Side-chain substitutions in a nanobody directed at an AcrR family regulator

The target is an AcrR family transcriptional regulator from Actinomycetes, and the sequence shown may be a single domain of it. The site is formed mainly by helices, with an adjoining loop, and presents both hydrophobic and charged side chains.

Target sequence: MASGEDSALIWTRPEPGSRRPRFTRDQIASTALAIADAEGFAAVSMRRIAADLGAGTMTLYHYVRTKDELVALMDDAIMGKVLIPDDEFPAHWYDALTVIATRTWTVLMRHPWALHSLRQAPVGPNAMRHFEQSLAALAGTDLDPPEKFALLSMVDDYVHGNVLRSAETHSAATPPPDDETAQAALRFAETQYSSGHFPHMQALFGDKDPHQVFPAHNPEARFHHGLTTLLTGAAQKLHLPRPATDAPREQID

The binder is a nanobody (VHH) of 121 residues.

Starting sequence: QVQLQESGGGLVQPGGSLRLSCAASGRLFGVLAMSWFRQAPGKEREFVATALSSFRFTFYADSVQGRFTVSRDNAKNTVYLQMNSLKPEDTAVYYCAILMYDESGELRNYWGQGTQVTVSS

This is the structural model for those sequences.
């Protein structure tokens, strides 16, 4: 009798035991990600993946039996891209969390549909490794376990919230409102601004070019500014050493 | 004021099952983790299981791995512990704990009063 192999978790089921398997779970996941990146998550199906791999759909069912298993594979494939190689992992907690958060942000921004569409994916091995790396970033600090988890949660929440907000502005799948709705919104906005009830907005926007108030969209710079603010605040609150320079550092090279 | 109420404890034979519940009430903002601990007579309180909010991980002590399952119902602010294949060594008072910030911004654990689980040999 099969034990955990009949559970909902693909991670408890061995990959097909062929000496030279035609496909791997990684290949199936990569193909599914490419479809979702190009056409959205709704376009992902076993039939479409099989077509792109040049295989029969029934062949793929040896590797992935349900939609939930496919979702788990896709989530873990994304999480695998987040992992920092050992020789790139900084020693200082601030730099390590910066590298982890920046890599996570970058990967999720390339898959803007993922946080929403893979929300219910079970935790896979790469997500576990990501959490392990995050703990390793704090291993040399004097923080106790609740403090370590709280800091990691704060960084994770910032990264995910930033990605979700950025994905809303990036989504091409959301149609514009119809003409009547759009015109009603414009009339509402004009009426509100004409009322004189918004002195603080007027002080902010008044006689200024919108580019003077809202600089050109640069999501990466905005992400780094917020991350720097968060980490320097955490360092002060938790009495952690800051990096040698007074300015936050993003080490891209 | 955050308050936690455990229920579902009792007497069960070895190999049996119990499901513990912990209902949380009060101002619950920014809950980071909901956990179960236990304390056997004459021993220190020990970790059993946790459900993390931000990472959606569940973690288990080695002694309960594969036998216990923690889960949450966020709509009811309730955490559950399903205990299967119970052993006499599982006999303890089981405590629910919530990790969150208080109003002054300090990180705190809030504890329930505990519920007794007794596994008779």
């Amino acid at each position: 009798m099969a034990s955990g192999e009949d559970s909902a978790l693909i991670w408890t089921r061995p990959e097909p035991g062929s000496r030279r398997p035609r496909f791997t779970r990684d290949q199936i996941a990569s193909t599914a990600l490419a479809i979702a990146d190009a056409e959205g998550f709704a376009a992902v199906s076993m039939r479409r993946i099989a077509a792109d791999l040049g295989a029969g759909t029934m062949t793929l069912y040896h590797y992935v039996r349900t939609k939930d298993e496919l979702v788990a594979l896709m989530d873990d494939a994304i999480m695998g891209k987040v992992l920092i190689p050992d020789d790139e992992f900084p020693a200082h907690w601030y730099d390590a969390l910066t590298v982890i958060a920046t890599r996570t942000w970058t990967v999720l921004m390339r898959h803007p549909w993922a946080l929403h569409s893979l929300r219910q994916a079970p935790v896979g091995p790469n997500a576990m490794r990501h959490f392990e790396q995050s703990l390793a970033a704090l291993a040399g600090t004097d923080l106790d376990p609740p403090e370590k988890f709280a800091l990691l949660s704060m960084v994770d929440d910032y990264v995910h919230g930033n990605v979700l907000r950025s994905a809303e502005t990036h989504s091409a799948a959301t149609p514009p409102p119809d003409d009547e709705t759009a015109q009603a919104a414009l009339r509402f906005a004009e009426t509100q601004y004409s009322s004189g009830h918004f002195p603080h907005m007027q002080a902010l926007f008044g006689d200024k070019d919108p580019h003077q108030v809202f600089p050109a969209h640069n999501p990466e710079a905005r992400f780094h500014h917020g991350l720097t603010t968060l980490l320097t605040g955490a360092a002060q609150k938790l009495h952690l050493p800051r990096p040698a320079t007074d300015a936050p550092r993003e080490q891209i090279d | 004021q955050v308050q936690l109420q455990e229920s579902g404890g009792g007497l069960v034979q070895p190999g049996g099952s119990l499901r513990l519940s912990c209902a949380a009430s009060g101002r619950l903002f920014g809950v980071l983790a909901m956990s179960w601990f236990r304390q056997a007579p004459g021993k220190e309180r020990e970790f059993v299981a946790t459900a993390l909010s931000s990472f959606r991980f569940t973690f288990y002590a080695d002694s309960v791995q594969g036998r216990f399952t923690v889960s949450r119902d966020n709509a009811k602010n309730t955490v559950y512990l399903q205990m299967n294949s119970l052993k006499p060594e599982d006999t303890a008072v089981y405590y629910c704990a919530i990790l969150m910030y208080d109003e002054s911004g300090e990180l705190r654990n809030y504890w329930g009063q505990g519920t007794q689980v007794t596994v008779s040999s």

All structures and binding outcomes described here are computed rather than measured. Residues are numbered sequentially along each chain, not by an antibody numbering scheme. Every substitution is made in the binder, and each step is compared with the parent sequence, the best design up to that point.

In the starting model, binder CDR2 residues L52, F55, F57 and F59 gather around target F131. Binder L32 in CDR1 touches target A150, while in CDR3, L99 and L107 cover target P146 and E106 forms a salt bridge with target K237.

Step 1. The combination L32H, S54V and F57V is predicted to impair binding. In the parent, L32 rests on target A150, S54 lies against target S153 and hydrogen-bonds to D157, and F57 covers target V123, A127, M128 and F131. The variant has no reliable bound structure, so its contacts are unknown. Histidine adds polarity at a nonpolar contact, and valine has neither the hydroxyl of serine nor the reach of phenylalanine. Any of these could contribute.

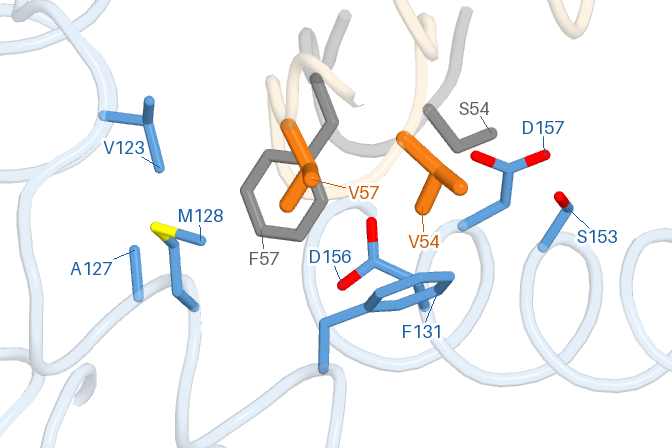
F57V and S54V near target V123, M128, F131, S153 and D157, with old side chains in gray, new ones in orange and target residues in blue. Only one of the repeated predictions is pictured each time, with dashes for its possible hydrogen bonds; the description keeps to bonds found in a majority of the models.

Step 2. L99D with L107A is disfavored by the calculation. Both CDR3 leucines originally contact target P146, and L107 also reaches E147 and A150. The altered nanobody cannot be placed with confidence. A plausible reason is the loss of hydrophobic cover: alanine is much shorter than leucine, and aspartate brings a negative charge to a patch that includes an acidic residue.

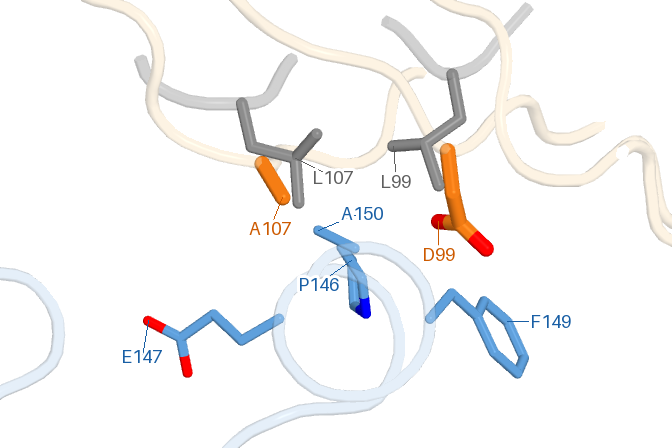
L107A and L99D beside target P146, E147, F149 and A150.

Step 3. Introducing S54R and F55L is predicted to be damaging. The parent's F55 sits among target F131, L152, S153 and D156, next to the hydrogen bond from S54 to target D157. No dependable complex emerges for the variant. Although arginine might seem to suit the nearby aspartates, it may be too large for this position, and leucine may fill the space of the ring poorly.

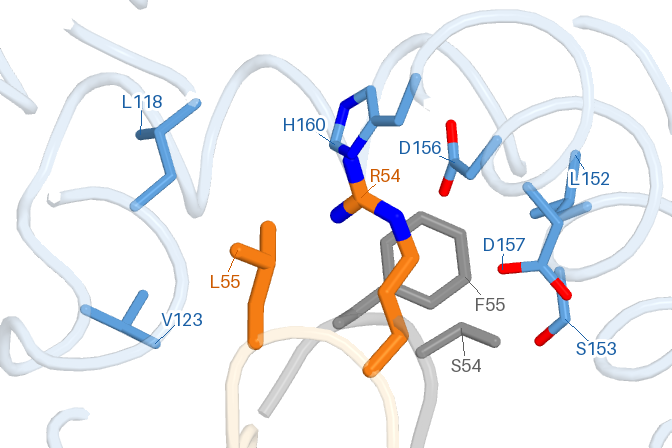
F55L and S54R with target L152, S153, D156 and D157.

Step 4. The calculation disfavors R56S, F57I and Y101N together. Before substitution, R56 hydrogen-bonds to the backbone of target A121, F57 spans the patch from target V123 to F131, and Y101 only grazes target A150 and M154. The new binding arrangement is uncertain. Serine is probably too short to replace the arginine's bond, and isoleucine, which branches close to the backbone, may fit less well than the ring.

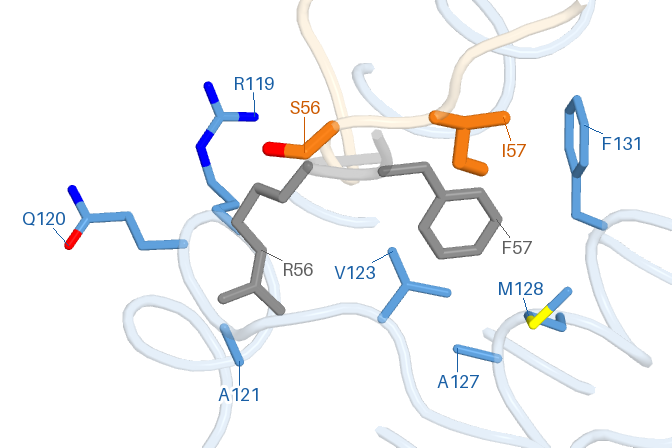
F57I and R56S near target A121, V123, A127, M128 and F131.

Step 5. S54G alone is predicted to be tolerated, leaving binding about unchanged. The serine's contact with target S153 and its hydrogen bond to D157 disappear, and glycine merely brushes target D156. That hydrogen bond therefore appears dispensable, perhaps because water competes well for such polar partners. With no gain, the parent sequence keeps S54.

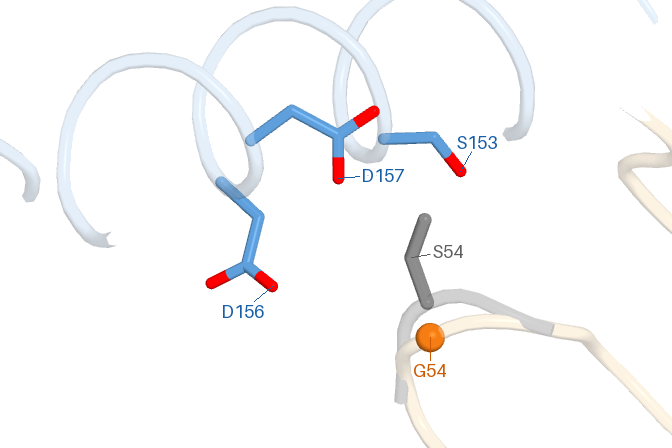
S54G beside target S153, D156 and D157.

Step 6. Pairing S54K with Y101V is predicted to impair binding. Lysine replaces the serine next to target S153 and D157, valine removes the tyrosine's faint contact with target A150 and M154, and the model finds no convincing placement. Since glycine is tolerated at position 54, while valine, arginine and lysine all appear in disfavored variants, space there may be limited. Each larger residue comes with other substitutions, however, so this remains an inference.

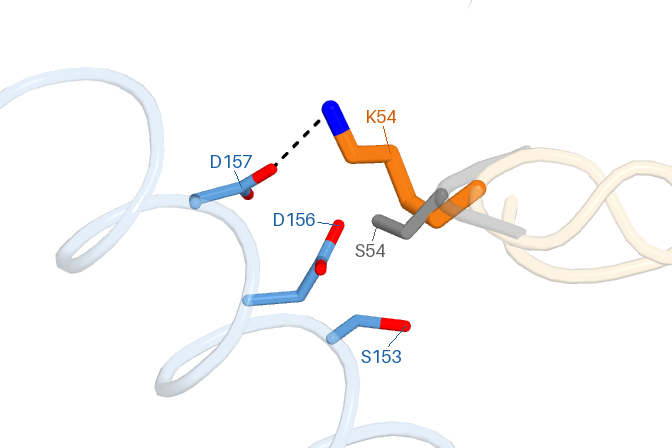
S54K beside target S153, D156 and D157.

Step 7. L52Q and F57V are jointly predicted to be damaging. In the parent, L52 lies against target F131 and F149, and F57 also touches F131. The variant's position on the target is unresolved. Putting a polar amide against aromatic rings while shortening another hydrophobic side chain probably erodes the packing around target F131.

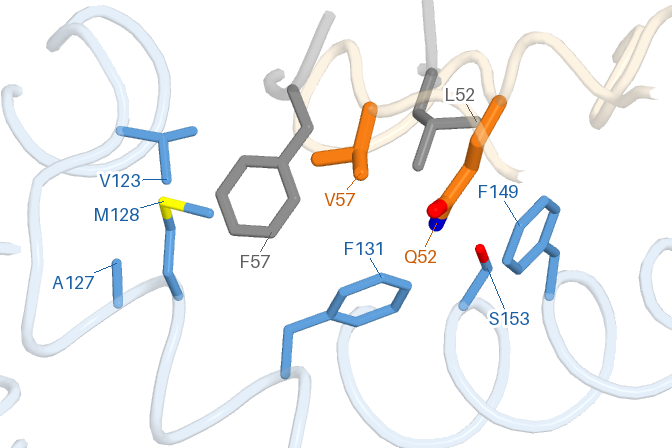
F57V and L52Q with target V123, M128, F131 and F149.

Step 8. The set L32G, S53L and F55L is disfavored by the calculation. Glycine removes the side chain that meets target A150, and leucine again replaces the ring between target F131 and L152. S53 has no consistent target contact to lose. Without a trustworthy model of the variant, reduced packing at positions 32 and 55 is a reasonable but unproven explanation.

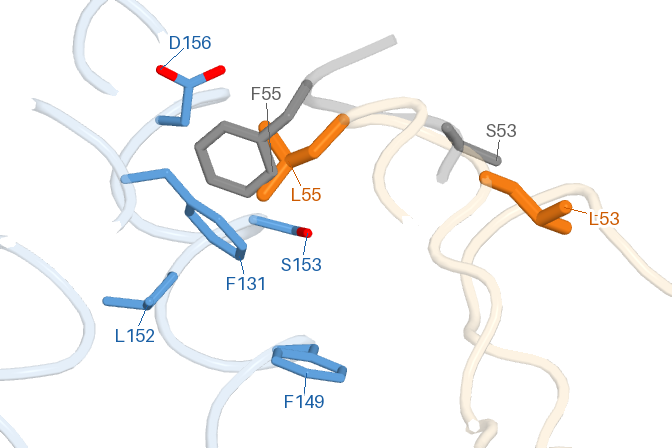
F55L and S53L near target F131, F149, L152, S153 and D156.

Step 9. F57L on its own is predicted to improve binding. Leucine retains the contacts with target V123, M128 and F131 and gives up the one with A127, so added contact does not explain the gain. An aromatic ring is evidently unnecessary here. Leucine may settle more easily into the patch and, unlike the valine and isoleucine tried earlier, it does not branch at the beta carbon. This variant becomes the parent sequence.

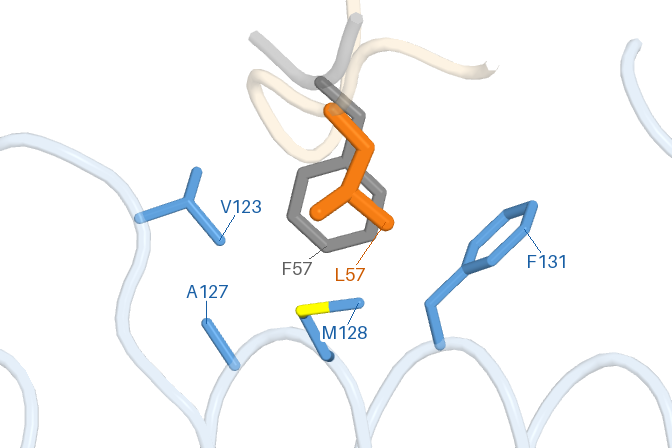
F57L against target V123, A127, M128 and F131.

Step 10. R56Y, F59L and L99A together are predicted to impair binding severely. In the current parent, R56 forms a salt bridge with target D75 as well as its bond to the A121 backbone, F59 contacts target F131, and L99 contacts target P146. No credible complex is obtained after substitution. Tyrosine cannot supply the positive charge, and the other replacements shrink hydrophobic side chains, so several parts of the interface may suffer at once.

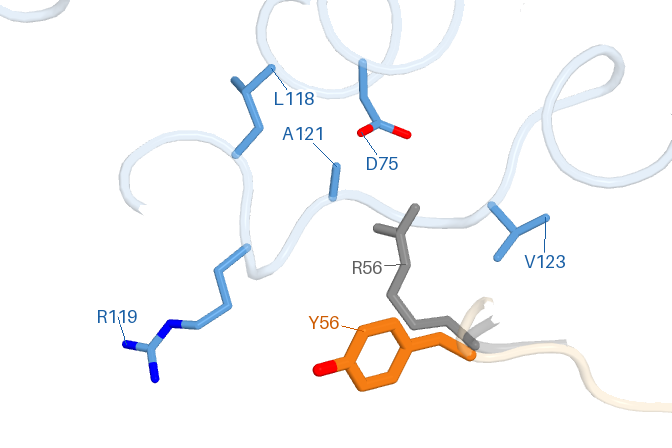
R56Y, with the variant overlaid on the parent's pose, near target D75, R119, A121 and V123.

Step 11. The combination L32I, L52Y and F55Y is predicted to be advantageous. I32 keeps the contact with target A150 and adds F149. Y52 preserves the packing on target F131 and F149, extends to S153, and hydrogen-bonds to the backbone of F149 and S153. Y55 stays against target H130, F131, L152 and D156, as F55 does in this parent, and gains a hydrogen bond to S134. Tyrosine seems to suit a hydrophobic surface with polar groups at its edge, offering both a ring and a hydroxyl. The individual contributions are not isolated, and all three substitutions pass into the parent sequence.

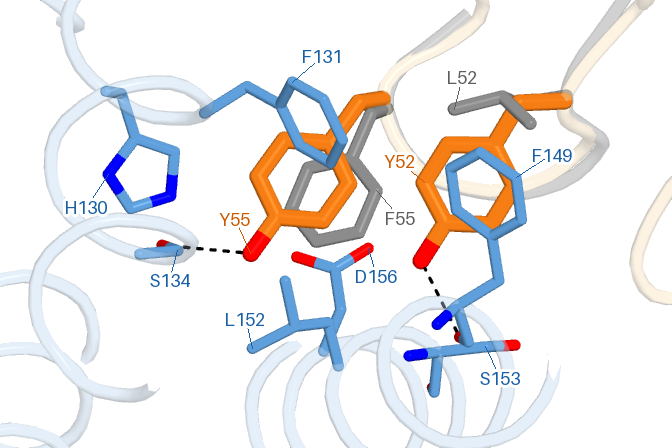
F55Y and L52Y among target H130, F131, S134, F149, L152 and S153.

Step 12. Y52F, F59M and L99D are strongly disfavored as a group. Phenylalanine lacks the hydroxyl that presumably links Y52 to the target backbone. Methionine replaces a ring that now touches both target F131 and F149, and aspartate again places a charge by target P146. The variant cannot be positioned reliably, and the size of the predicted loss cannot be assigned to the hydroxyl alone.

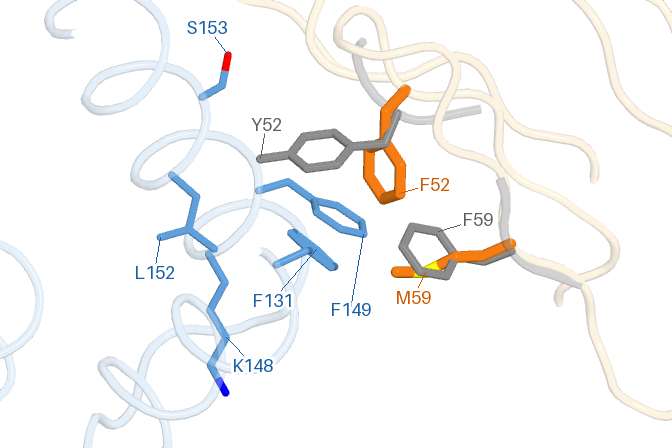
Y52F and F59M, with the variant overlaid on the parent's pose, near target F131, F149, L152 and S153.

Step 13. Y52E with L57V is predicted to be highly damaging. The parent's Y52 packs and hydrogen-bonds around target F131, F149 and S153, while L57 meets target V123 and F131. The calculation yields no well-defined complex. Glutamate would put a charge against a largely nonpolar surface, and valine may again be too short at position 57.

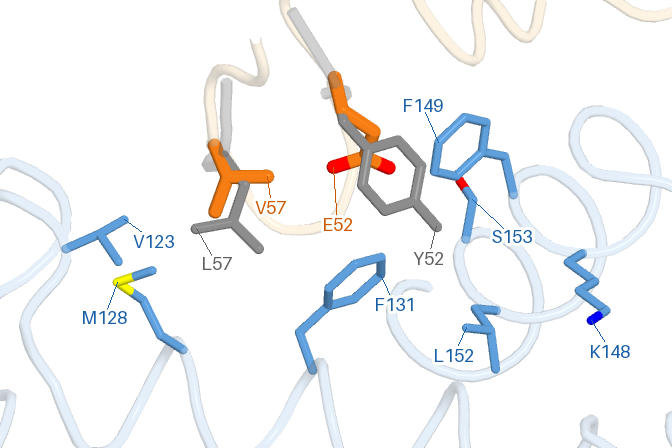
Y52E and L57V, with the variant overlaid on the parent's pose, near target V123, F131, F149 and S153.

Step 14. S53R with L57M is favored by the calculation. Methionine keeps the contact with target F131 and exchanges V123 for M128, perhaps helped by its long, flexible side chain. R53, like the serine before it, makes no persistent contact with the target. Nearby, binder S54 gains packing against target D156, and binder Y55 against target S134. A small adjustment of CDR2 may underlie the gain, but neither substitution can be credited alone. Both are retained.

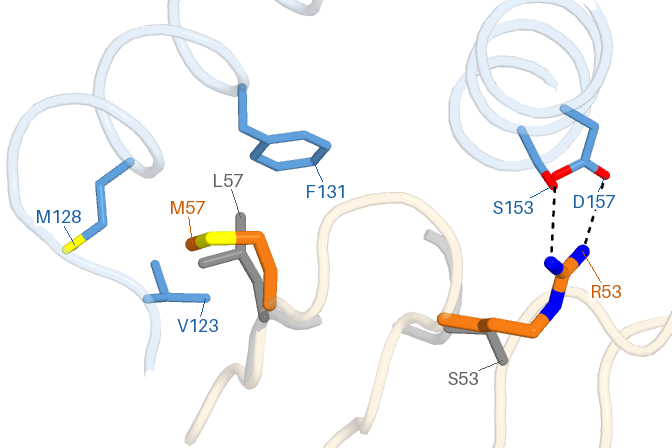
L57M and S53R near target V123, M128, F131, S153 and D157.

The design from step 14 is the best overall, carrying L32I, L52Y, S53R, F55Y and F57M relative to the start. Its predicted binding is far better than that of the starting nanobody, although the modelled interface is only moderately confident.

Final sequence: QVQLQESGGGLVQPGGSLRLSCAASGRLFGVIAMSWFRQAPGKEREFVATAYRSYRMTFYADSVQGRFTVSRDNAKNTVYLQMNSLKPEDTAVYYCAILMYDESGELRNYWGQGTQVTVSS

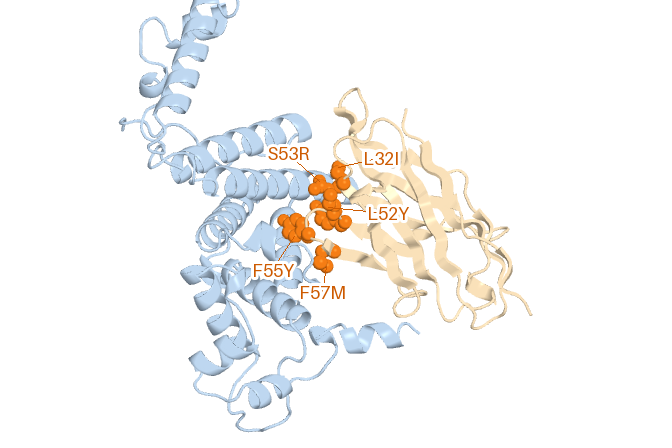
The final complex, with the target in pale blue, the binder in pale orange and side chains that differ from the start as orange spheres.

For this target, the predictions favor a hydrophobic CDR2 cluster around target F131 and F149. Binder positions 52 and 55 suit tyrosine, which combines packing with hydrogen bonds to the target backbone and S134. Position 57 suits leucine or methionine, and position 59 retains phenylalanine. Binder I32, L99 and L107 extend the nonpolar contact across target P146, F149 and A150. The binder's salt bridges run from R56 to target D75 and from E106 to target K237, though the latter is never varied. Position 54 accepts a small residue, serine or glycine.

The predictions argue against larger side chains at binder position 54, beta-branched ones at 57, glutamine or glutamate at 52, loss of the rings at 55 and 59 or the arginine at 56, and small or acidic replacements for the CDR3 leucines. These cautions all come from combined substitutions, so each is less certain for any one position.